Our target is a DUF6968 domain-containing protein from Hyphomicrobiales. The site we are looking at combines strands, helices and nearby loops, and the binder is a nanobody.

Here is the target: MDQPFVSRTFVVGEQEVVCQFQRPVPRDHDYRCDCQIAFPSRKRAFHGFGIDEVQALLHAMQNAHADILVSDEYQNQGLMWLDMRELGLPLAGGLSTEDFLKSLRNSR

And here is the starting design: DVQLVESGGGLVQPGGSLRLSCAASGFIFIIYEMGWFRQAPGKEREFIGAIYPGDQYTYYEVSEKGRFTISRDNSKNTLYLQMNSLRPEDTAVYYCAAGFGPHDDDDPDYWGQGTLVTVSS

Structure prediction before any mutation:
């Protein structure tokens, strides 16, 4: 059973959402970082690609963060990290969580 | 509503070039990884490549071998696909898509309607 490189556990009600990142691995021309998010009723898998290990991990964390922020668990069920609505992960372009959520609502 | 509208398709001779555009409504570029797919008649939809919203890092399916270039213009909310050295096997409907990860495990959240590219003499 593979051990993750790094992970974070979020809480939604009495359940956990576990986000795990694997160590970035090389490809022919760049790097890939695998990520899995275990929501209560489904699993989601992502990859982050980058020119080096740091960029690949950064992109994976950005994708996972965005996926959690748009999820029903976050939007409607109160998903938190350490009792905070700020999840402690990066967003693309250095956006704050507030700016990201505003952009999401304004997509109407 | 988020809408993705492709344009720029048409008939082009082998060896020619074509630039496809995907106009997005609702400022999607700030938060979405954008990508291009294509589907030739009788074949499964094929991933071409994608571009990240922040640093605009791009990656491609290896079989394209540098003939295609993806770019985006955040000021116009538009995604582009530059296709060079076109071949008859590039004939397909081309789709833009938006999502938060690679196409194989995290299907894009939004799809365009597609634009037809025909490469023929």
């Amino acid at each position: 059973m593979d051990q993750p490189f790094v992970s974070r556990t979020f809480v939604v009600g009495e359940q956990e959402v576990v986000c795990q990142f694997q160590r970035p691995v090389p490809r022919d021309h760049d790097y890939r970082c695998d990520c899995q998010i275990a929501f209560p009723s489904r699993k989601r898998a992502f990859h982050g690609f980058g020119i080096d290990e740091v960029q690949a991990l950064l992109h994976a964390m950005q994708n996972a963060h965005a996926d959690i922020l748009v999820s029903d668990e976050y939007q409607n069920q109160g998903l938190m990290w350490l009792d905070m609505r700020e999840l402690g992960l990066p967003l693309a372009g250095g956006l704050s969580t507030e700016d990201f959520l505003k952009s999401l609502r304004n997509s109407r | 509503d988020v809408q993705l509208v492709e344009s720029g398709g048409g008939l082009v001779q082998p060896g020619g070039s074509l630039r496809l555009s995907c106009a997005a409504s609702g400022f999607i570029f700030i938060i979405y990884e954008m990508g291009w797919f294509r589907q030739a008649p009788g074949k499964e939809r094929e991933f071409i490549g994608a571009i990240y919203p922040g640093d605009q890092y791009t990656y491609y399916e290896v079989s394209e071998k540098g003939r295609f270039t993806i770019s985006r213009d955040n000021s116009k909310n538009t995604l582009y696909l530059q296709m060079n050295s076109l071949r008859p096997e590039d004939t397909a409907v081309y789709y833009c898509a938006a999502g938060f990860g690679p196409h194989d495990d995290d299907d894009p959240d939004y799809w365009g309607q597609g634009t037809l590219v025909t490469v023929s003499s």

Every structure and every change in binding that follows is a computational prediction, unconfirmed by measurement. Numbering is sequential along each chain, with no antibody scheme.

At the start, the binder's CDR2 lies against the target's Phe49 strand and the helix carrying Gln55 and His59. CDR1 reaches target Leu95 and Phe100, while CDR3, which has a Phe100 of its own, touches target Ala66.

We begin with Gly54→Gln in CDR2, where the glycine just brushes target Ala92 and Gly93. Predicted association is disfavored relative to the start. The glutamine hydrogen-bonds to the backbone of target Gly93, but binder Pro53 and Asp55 lose packing, so fitting a side chain here probably disturbs its neighbors.

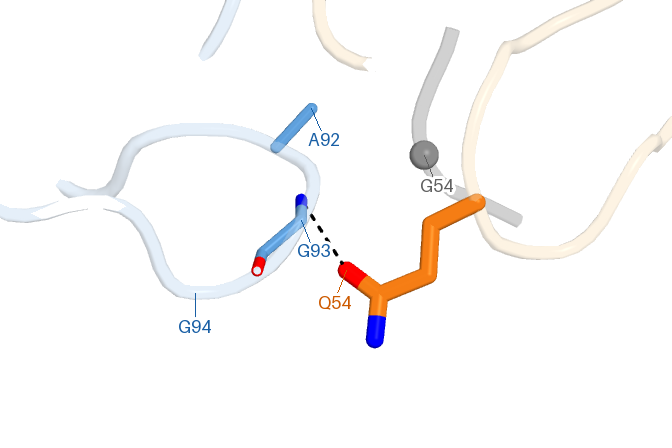
Gly54→Gln near target Ala92 and Gly93, with the old residue gray, the new one orange and the target's residues blue. Dashes in these pictures mark polar contacts in a single prediction; the description keeps to bonds found in a majority of the models.

Back on the starting design, we pair Ile30→Ser with Tyr52→Gly. The isoleucine rests on target Leu95; the tyrosine lies against target His59 and hydrogen-bonds to the Phe49 backbone. Computed affinity turns out far lower. The variant cannot be placed reliably, perhaps because both contacting side chains have been cut back.

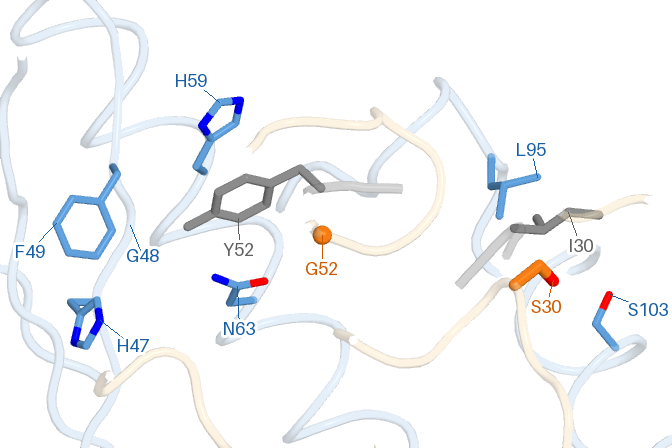
Ile30→Ser and Tyr52→Gly, with target Phe49, His59 and Leu95.

Now take Tyr52→Gly alone, removing that same ring from target Phe49 and His59. The modelled grip loosens sharply, again without a dependable pose. Losing this tyrosine is enough by itself, which suggests it anchors CDR2 between strand and helix.

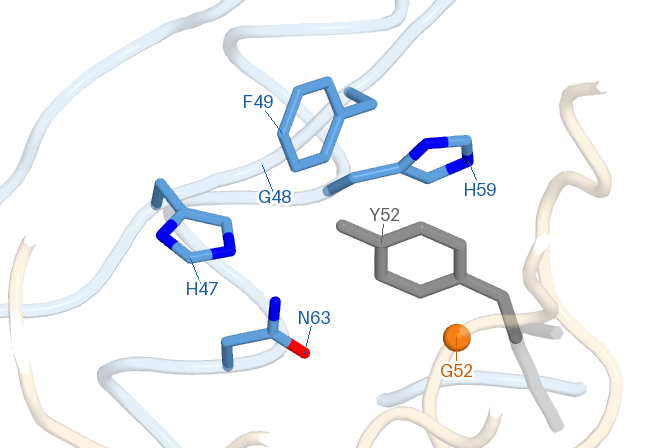
Tyr52→Gly beside target Phe49 and His59.

The next step combines Asp55→Ser and Tyr57→Gly. The aspartate hydrogen-bonds to target Gln55 and His59. The tyrosine bonds to target Asp30 and nestles among Phe49, Gly50, Ile51, Gln55 and His59. Predicted affinity falls steeply. No clear pose emerges, plausibly because polar bonds and broad ring packing go together.

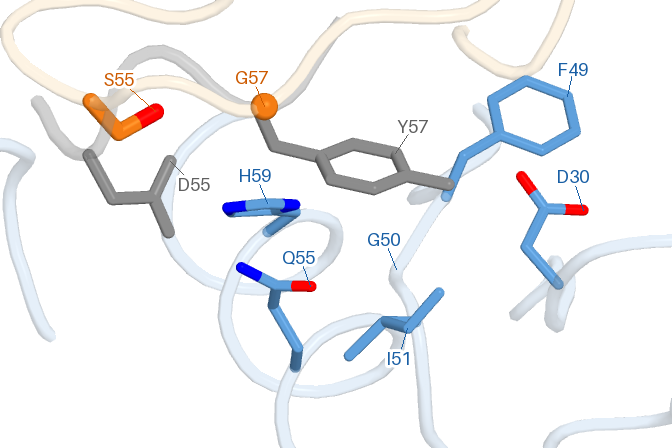
Asp55→Ser and Tyr57→Gly laid onto the earlier pose, with target Asp30, Phe49, Gln55 and His59.

Consider Asp55→Asn, at the same aspartate, with Phe100→Ile, where the binder's ring touches target Ala66. This is predicted to be a poorer binder. The isoleucine still reaches Ala66, while the asparagine keeps only the bond to target His59. The lost charge or the lost ring could be responsible.

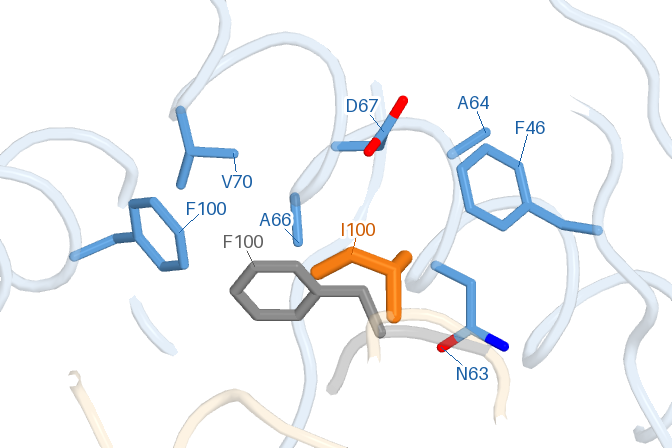
Binder Phe100→Ile near target Ala66, Val70 and Phe100.

Next, Tyr57→Asn changes the ring that reaches target Asp30, and Asp104→Gly changes a CDR3 residue grazing target His47. The prediction is a large setback. There is no trustworthy pose to inspect, though the tyrosine had much more contact to lose.

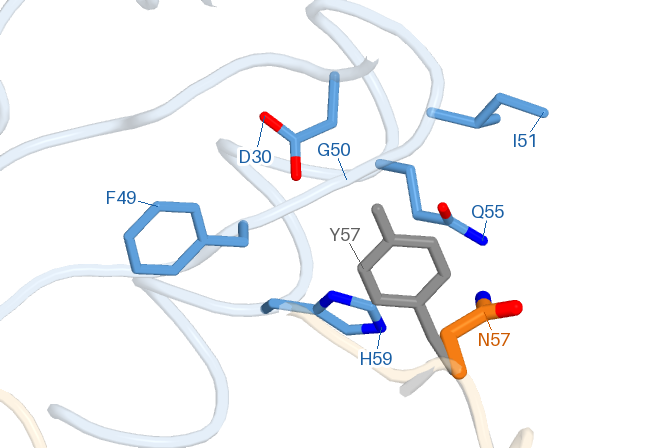
Tyr57→Asn among target Asp30, Phe49 and His59.

Then comes Asp55→Tyr, facing target Gln55 and His59, with Tyr59→His, where the binder leans on target Phe49. Computed association is strongly disfavored, and the placement is uncertain. A bulky ring may not fit where the short carboxylate sat.

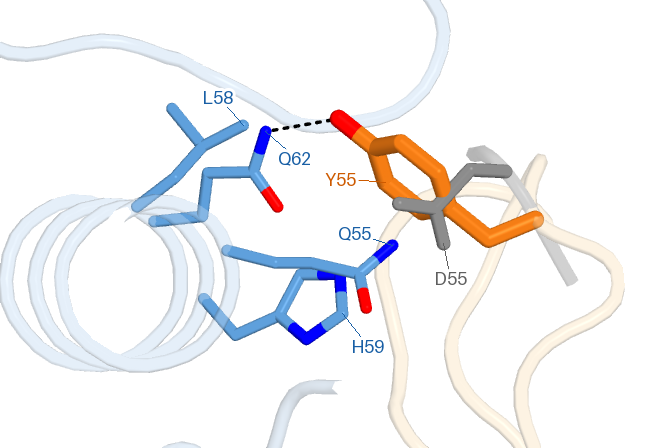
Asp55→Tyr beside target Gln55 and His59.

What about Asp55→Ile alone, at the partner of those same two target residues? Predicted affinity comes out far lower, with no reliable pose. Isoleucine's side chain cannot hydrogen-bond, so this spot seems to need the aspartate's polar chemistry.

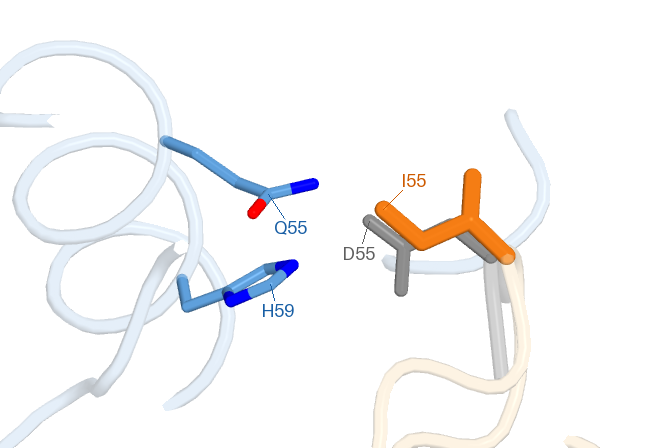
Asp55→Ile with target Gln55 and His59.

Now we join Tyr52→Trp, at the contact with target Phe49 and His59, to Phe100→Ser, over target Ala66. The modelled grip loosens. Tryptophan meets target His59 and Asn63 and bonds to Gln62, but the Phe49 backbone bond is gone; serine only skims target Phe46 and Asn63. The new contacts apparently fail to repay the old.

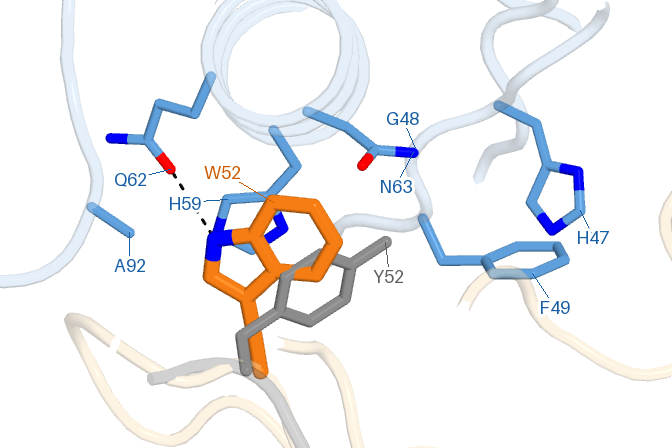
Tyr52→Trp among target Phe49, His59, Gln62 and Asn63.

In CDR3 we try His103→Tyr with Asp107→Asn; neither original residue holds a steady contact with the target. Predicted affinity rises greatly, and this becomes the best design so far, on which we now build. Neither new residue makes a steady contact either, so the contacts do not explain the gain, and we cannot divide the credit.

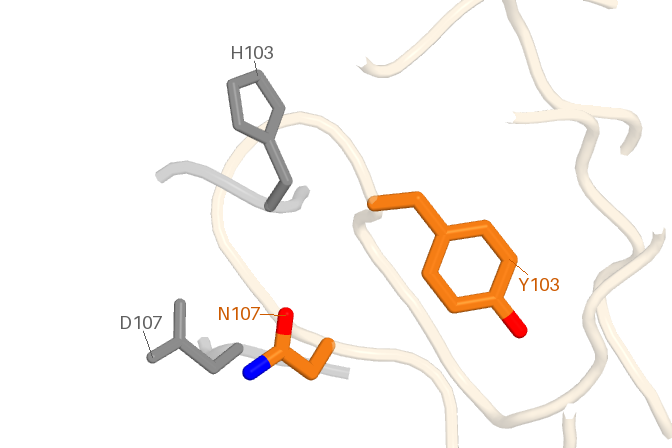
His103→Tyr and Asp107→Asn, with no target residue near enough to draw.

To that design we add Asp55→Thr, opposite target Gln55 and His59, and Tyr59→Asp, on target Phe49. We get what is expected to be a far poorer binder, without a settled pose. Threonine may miss the aspartate's partners, and a carboxylate is probably a poor match for a phenyl ring.

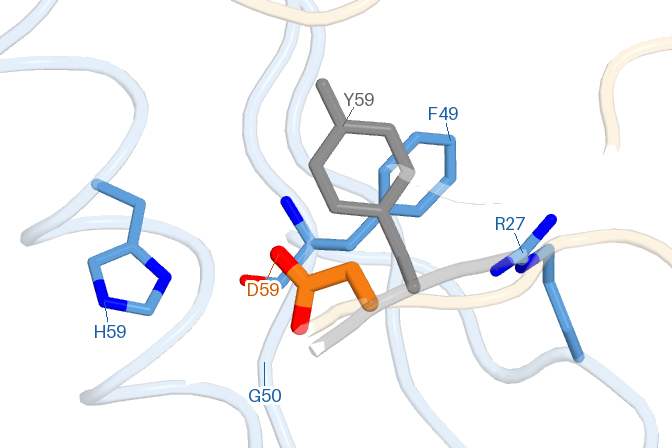
Tyr59→Asp near target Arg27 and Phe49.

Next are Ile28→Arg, where CDR1 touches target Ser103, and Phe100→Met, where the binder's ring now meets target Ala66, Phe100 and Leu104. In the computation, this is a setback. Arginine adds a bond to Ser103 and binder Asp104 settles against target His47, but methionine retains only target Phe100. The lost hydrophobic packing may outweigh those gains.

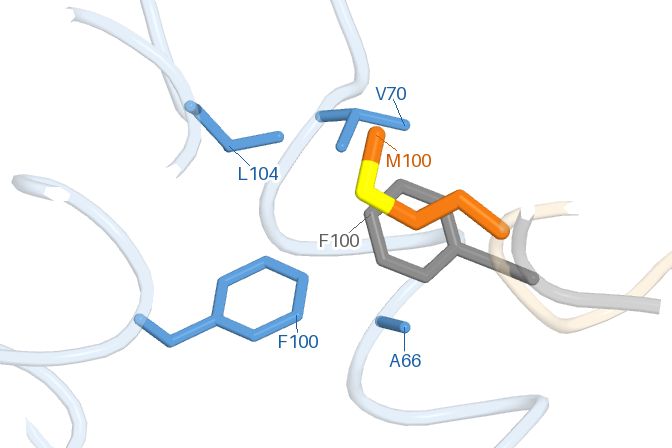
Binder Phe100→Met with target Ala66, Phe100 and Leu104.

Phe100→Tyr alone adds a hydroxyl to the binder's ring in that same patch. Predicted association is disfavored relative to the best design so far. The tyrosine touches target Ala66 and Val70 and bonds through its backbone to Asn63, but leaves target Phe100 and Leu104. A polar tip probably suits this greasy corner less well.

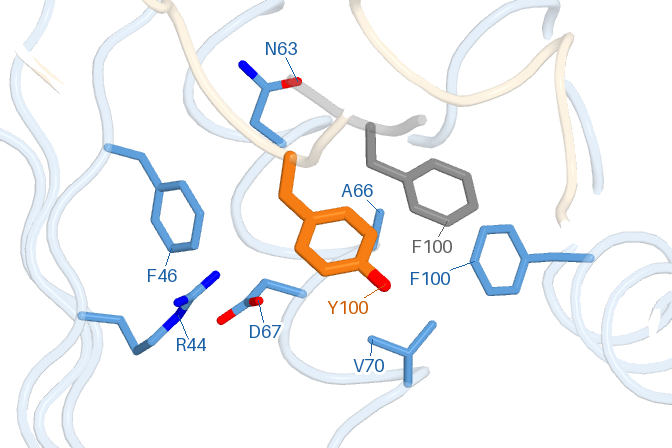
Binder Phe100→Tyr among target Asn63, Ala66, Val70 and Phe100.

We turn to Ile31→Leu, against target Phe100 and Ser103, together with Pro102→Val, against target Phe46 and His47. Computed affinity turns out higher, and both substitutions are carried forward. Leucine additionally reaches target Leu104, while valine has no steady contact. Binder Tyr103 now lies on target His47 and Phe49, and the backbone of binder Tyr60 bonds to target Arg27, though Asp55 loses its packing on target His59. Leucine's shape may fit better, or removing the proline may let CDR3 resettle.

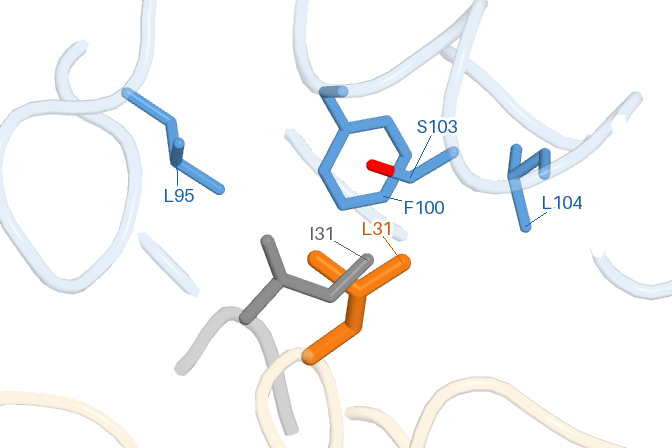
Ile31→Leu beside target Phe100, Ser103 and Leu104.

From there, Ile28→Ala shortens a side chain lying against target Ser103 and Ser107. The modelled grip tightens, and we keep the alanine. Its backbone bonds to target Ser107, and binder Phe100 gains contact with target Asn63 and Asp67. A small residue may let CDR1 approach the helix more closely.

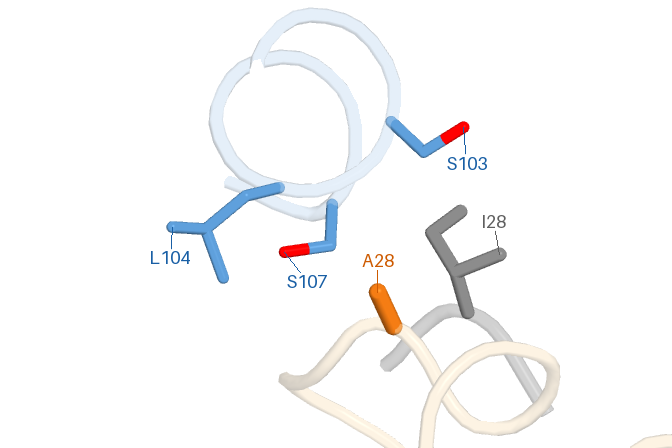
Ile28→Ala near target Ser103 and Ser107.

Now we combine Tyr57→Arg, in the niche between target Asp30, Phe49 and His59, with Tyr59→Ile, on target Phe49. Predicted affinity falls a long way. Isoleucine still touches Phe49, but arginine keeps only His59, and the bonds from binder Asp55 to target Gln55 and binder Tyr60 to target Arg27 disappear. A flexible, charged chain probably cannot fill the space of a flat ring.

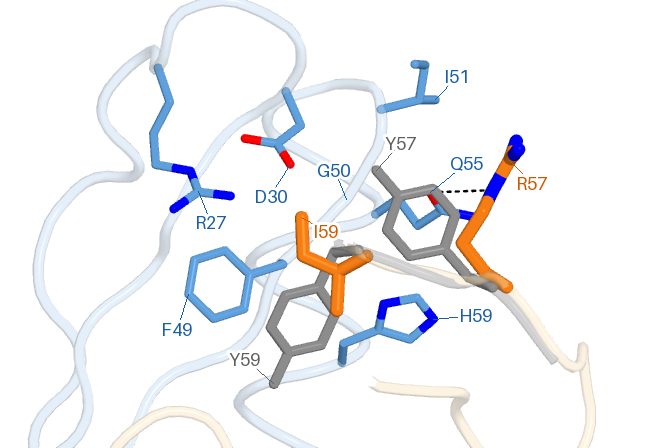
Tyr57→Arg and Tyr59→Ile with target Arg27, Asp30, Phe49 and His59.

Tyr57→Leu puts an aliphatic side chain into the same niche. It is predicted to bind less well than the best design so far. Leucine holds target Gln55 and His59 but loses Asp30 and the stretch from Phe49 to Ile51, and binder Asp55 loses its bond to Gln55. Hydrophobicity alone seems insufficient without tyrosine's reach and hydroxyl.

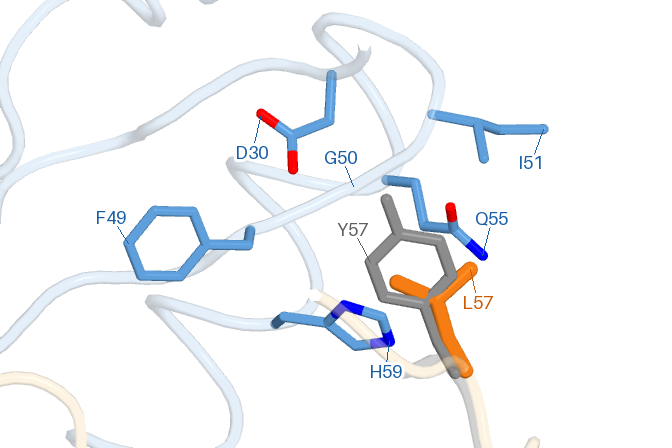
Tyr57→Leu among target Asp30, Phe49, Gln55 and His59.

The best design overall therefore carries Ile28→Ala, Ile31→Leu, Pro102→Val, His103→Tyr and Asp107→Asn. It is predicted to bind far better than the start, with a confidently modelled interface.

Here is its sequence: DVQLVESGGGLVQPGGSLRLSCAASGFAFILYEMGWFRQAPGKEREFIGAIYPGDQYTYYEVSEKGRFTISRDNSKNTLYLQMNSLRPEDTAVYYCAAGFGVYDDDNPDYWGQGTLVTVSS

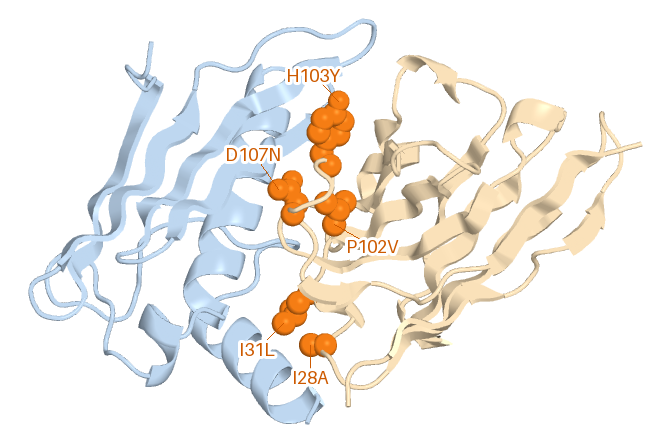
The final complex, with the target pale blue, the binder pale orange and the side chains that differ from the start as orange spheres.

So what does this target want? The predictions favor an intact CDR2: Tyr52 bridging target Phe49 and His59, Asp55 bonding to target Gln55 and His59, and Tyr57 filling its niche while reaching target Asp30. Binder Tyr59 covers target Phe49, though it is never changed alone. They also favor a nonpolar ring at binder position 100, against target Ala66, Val70 and Phe100, and a small alanine at 28.

Binder Leu31 with Val102, and Tyr103 with Asn107, are supported only as pairs. In the final model, Leu31 lies along the target's Phe100 helix, Tyr103 covers target His47 and Phe49, and Asn107 bonds to the backbone of target Ala45. What the predictions discourage is glutamine at binder position 54, a hydroxyl on the ring at 100, and giving up the aspartate at 55 or the tyrosines at 52 and 57.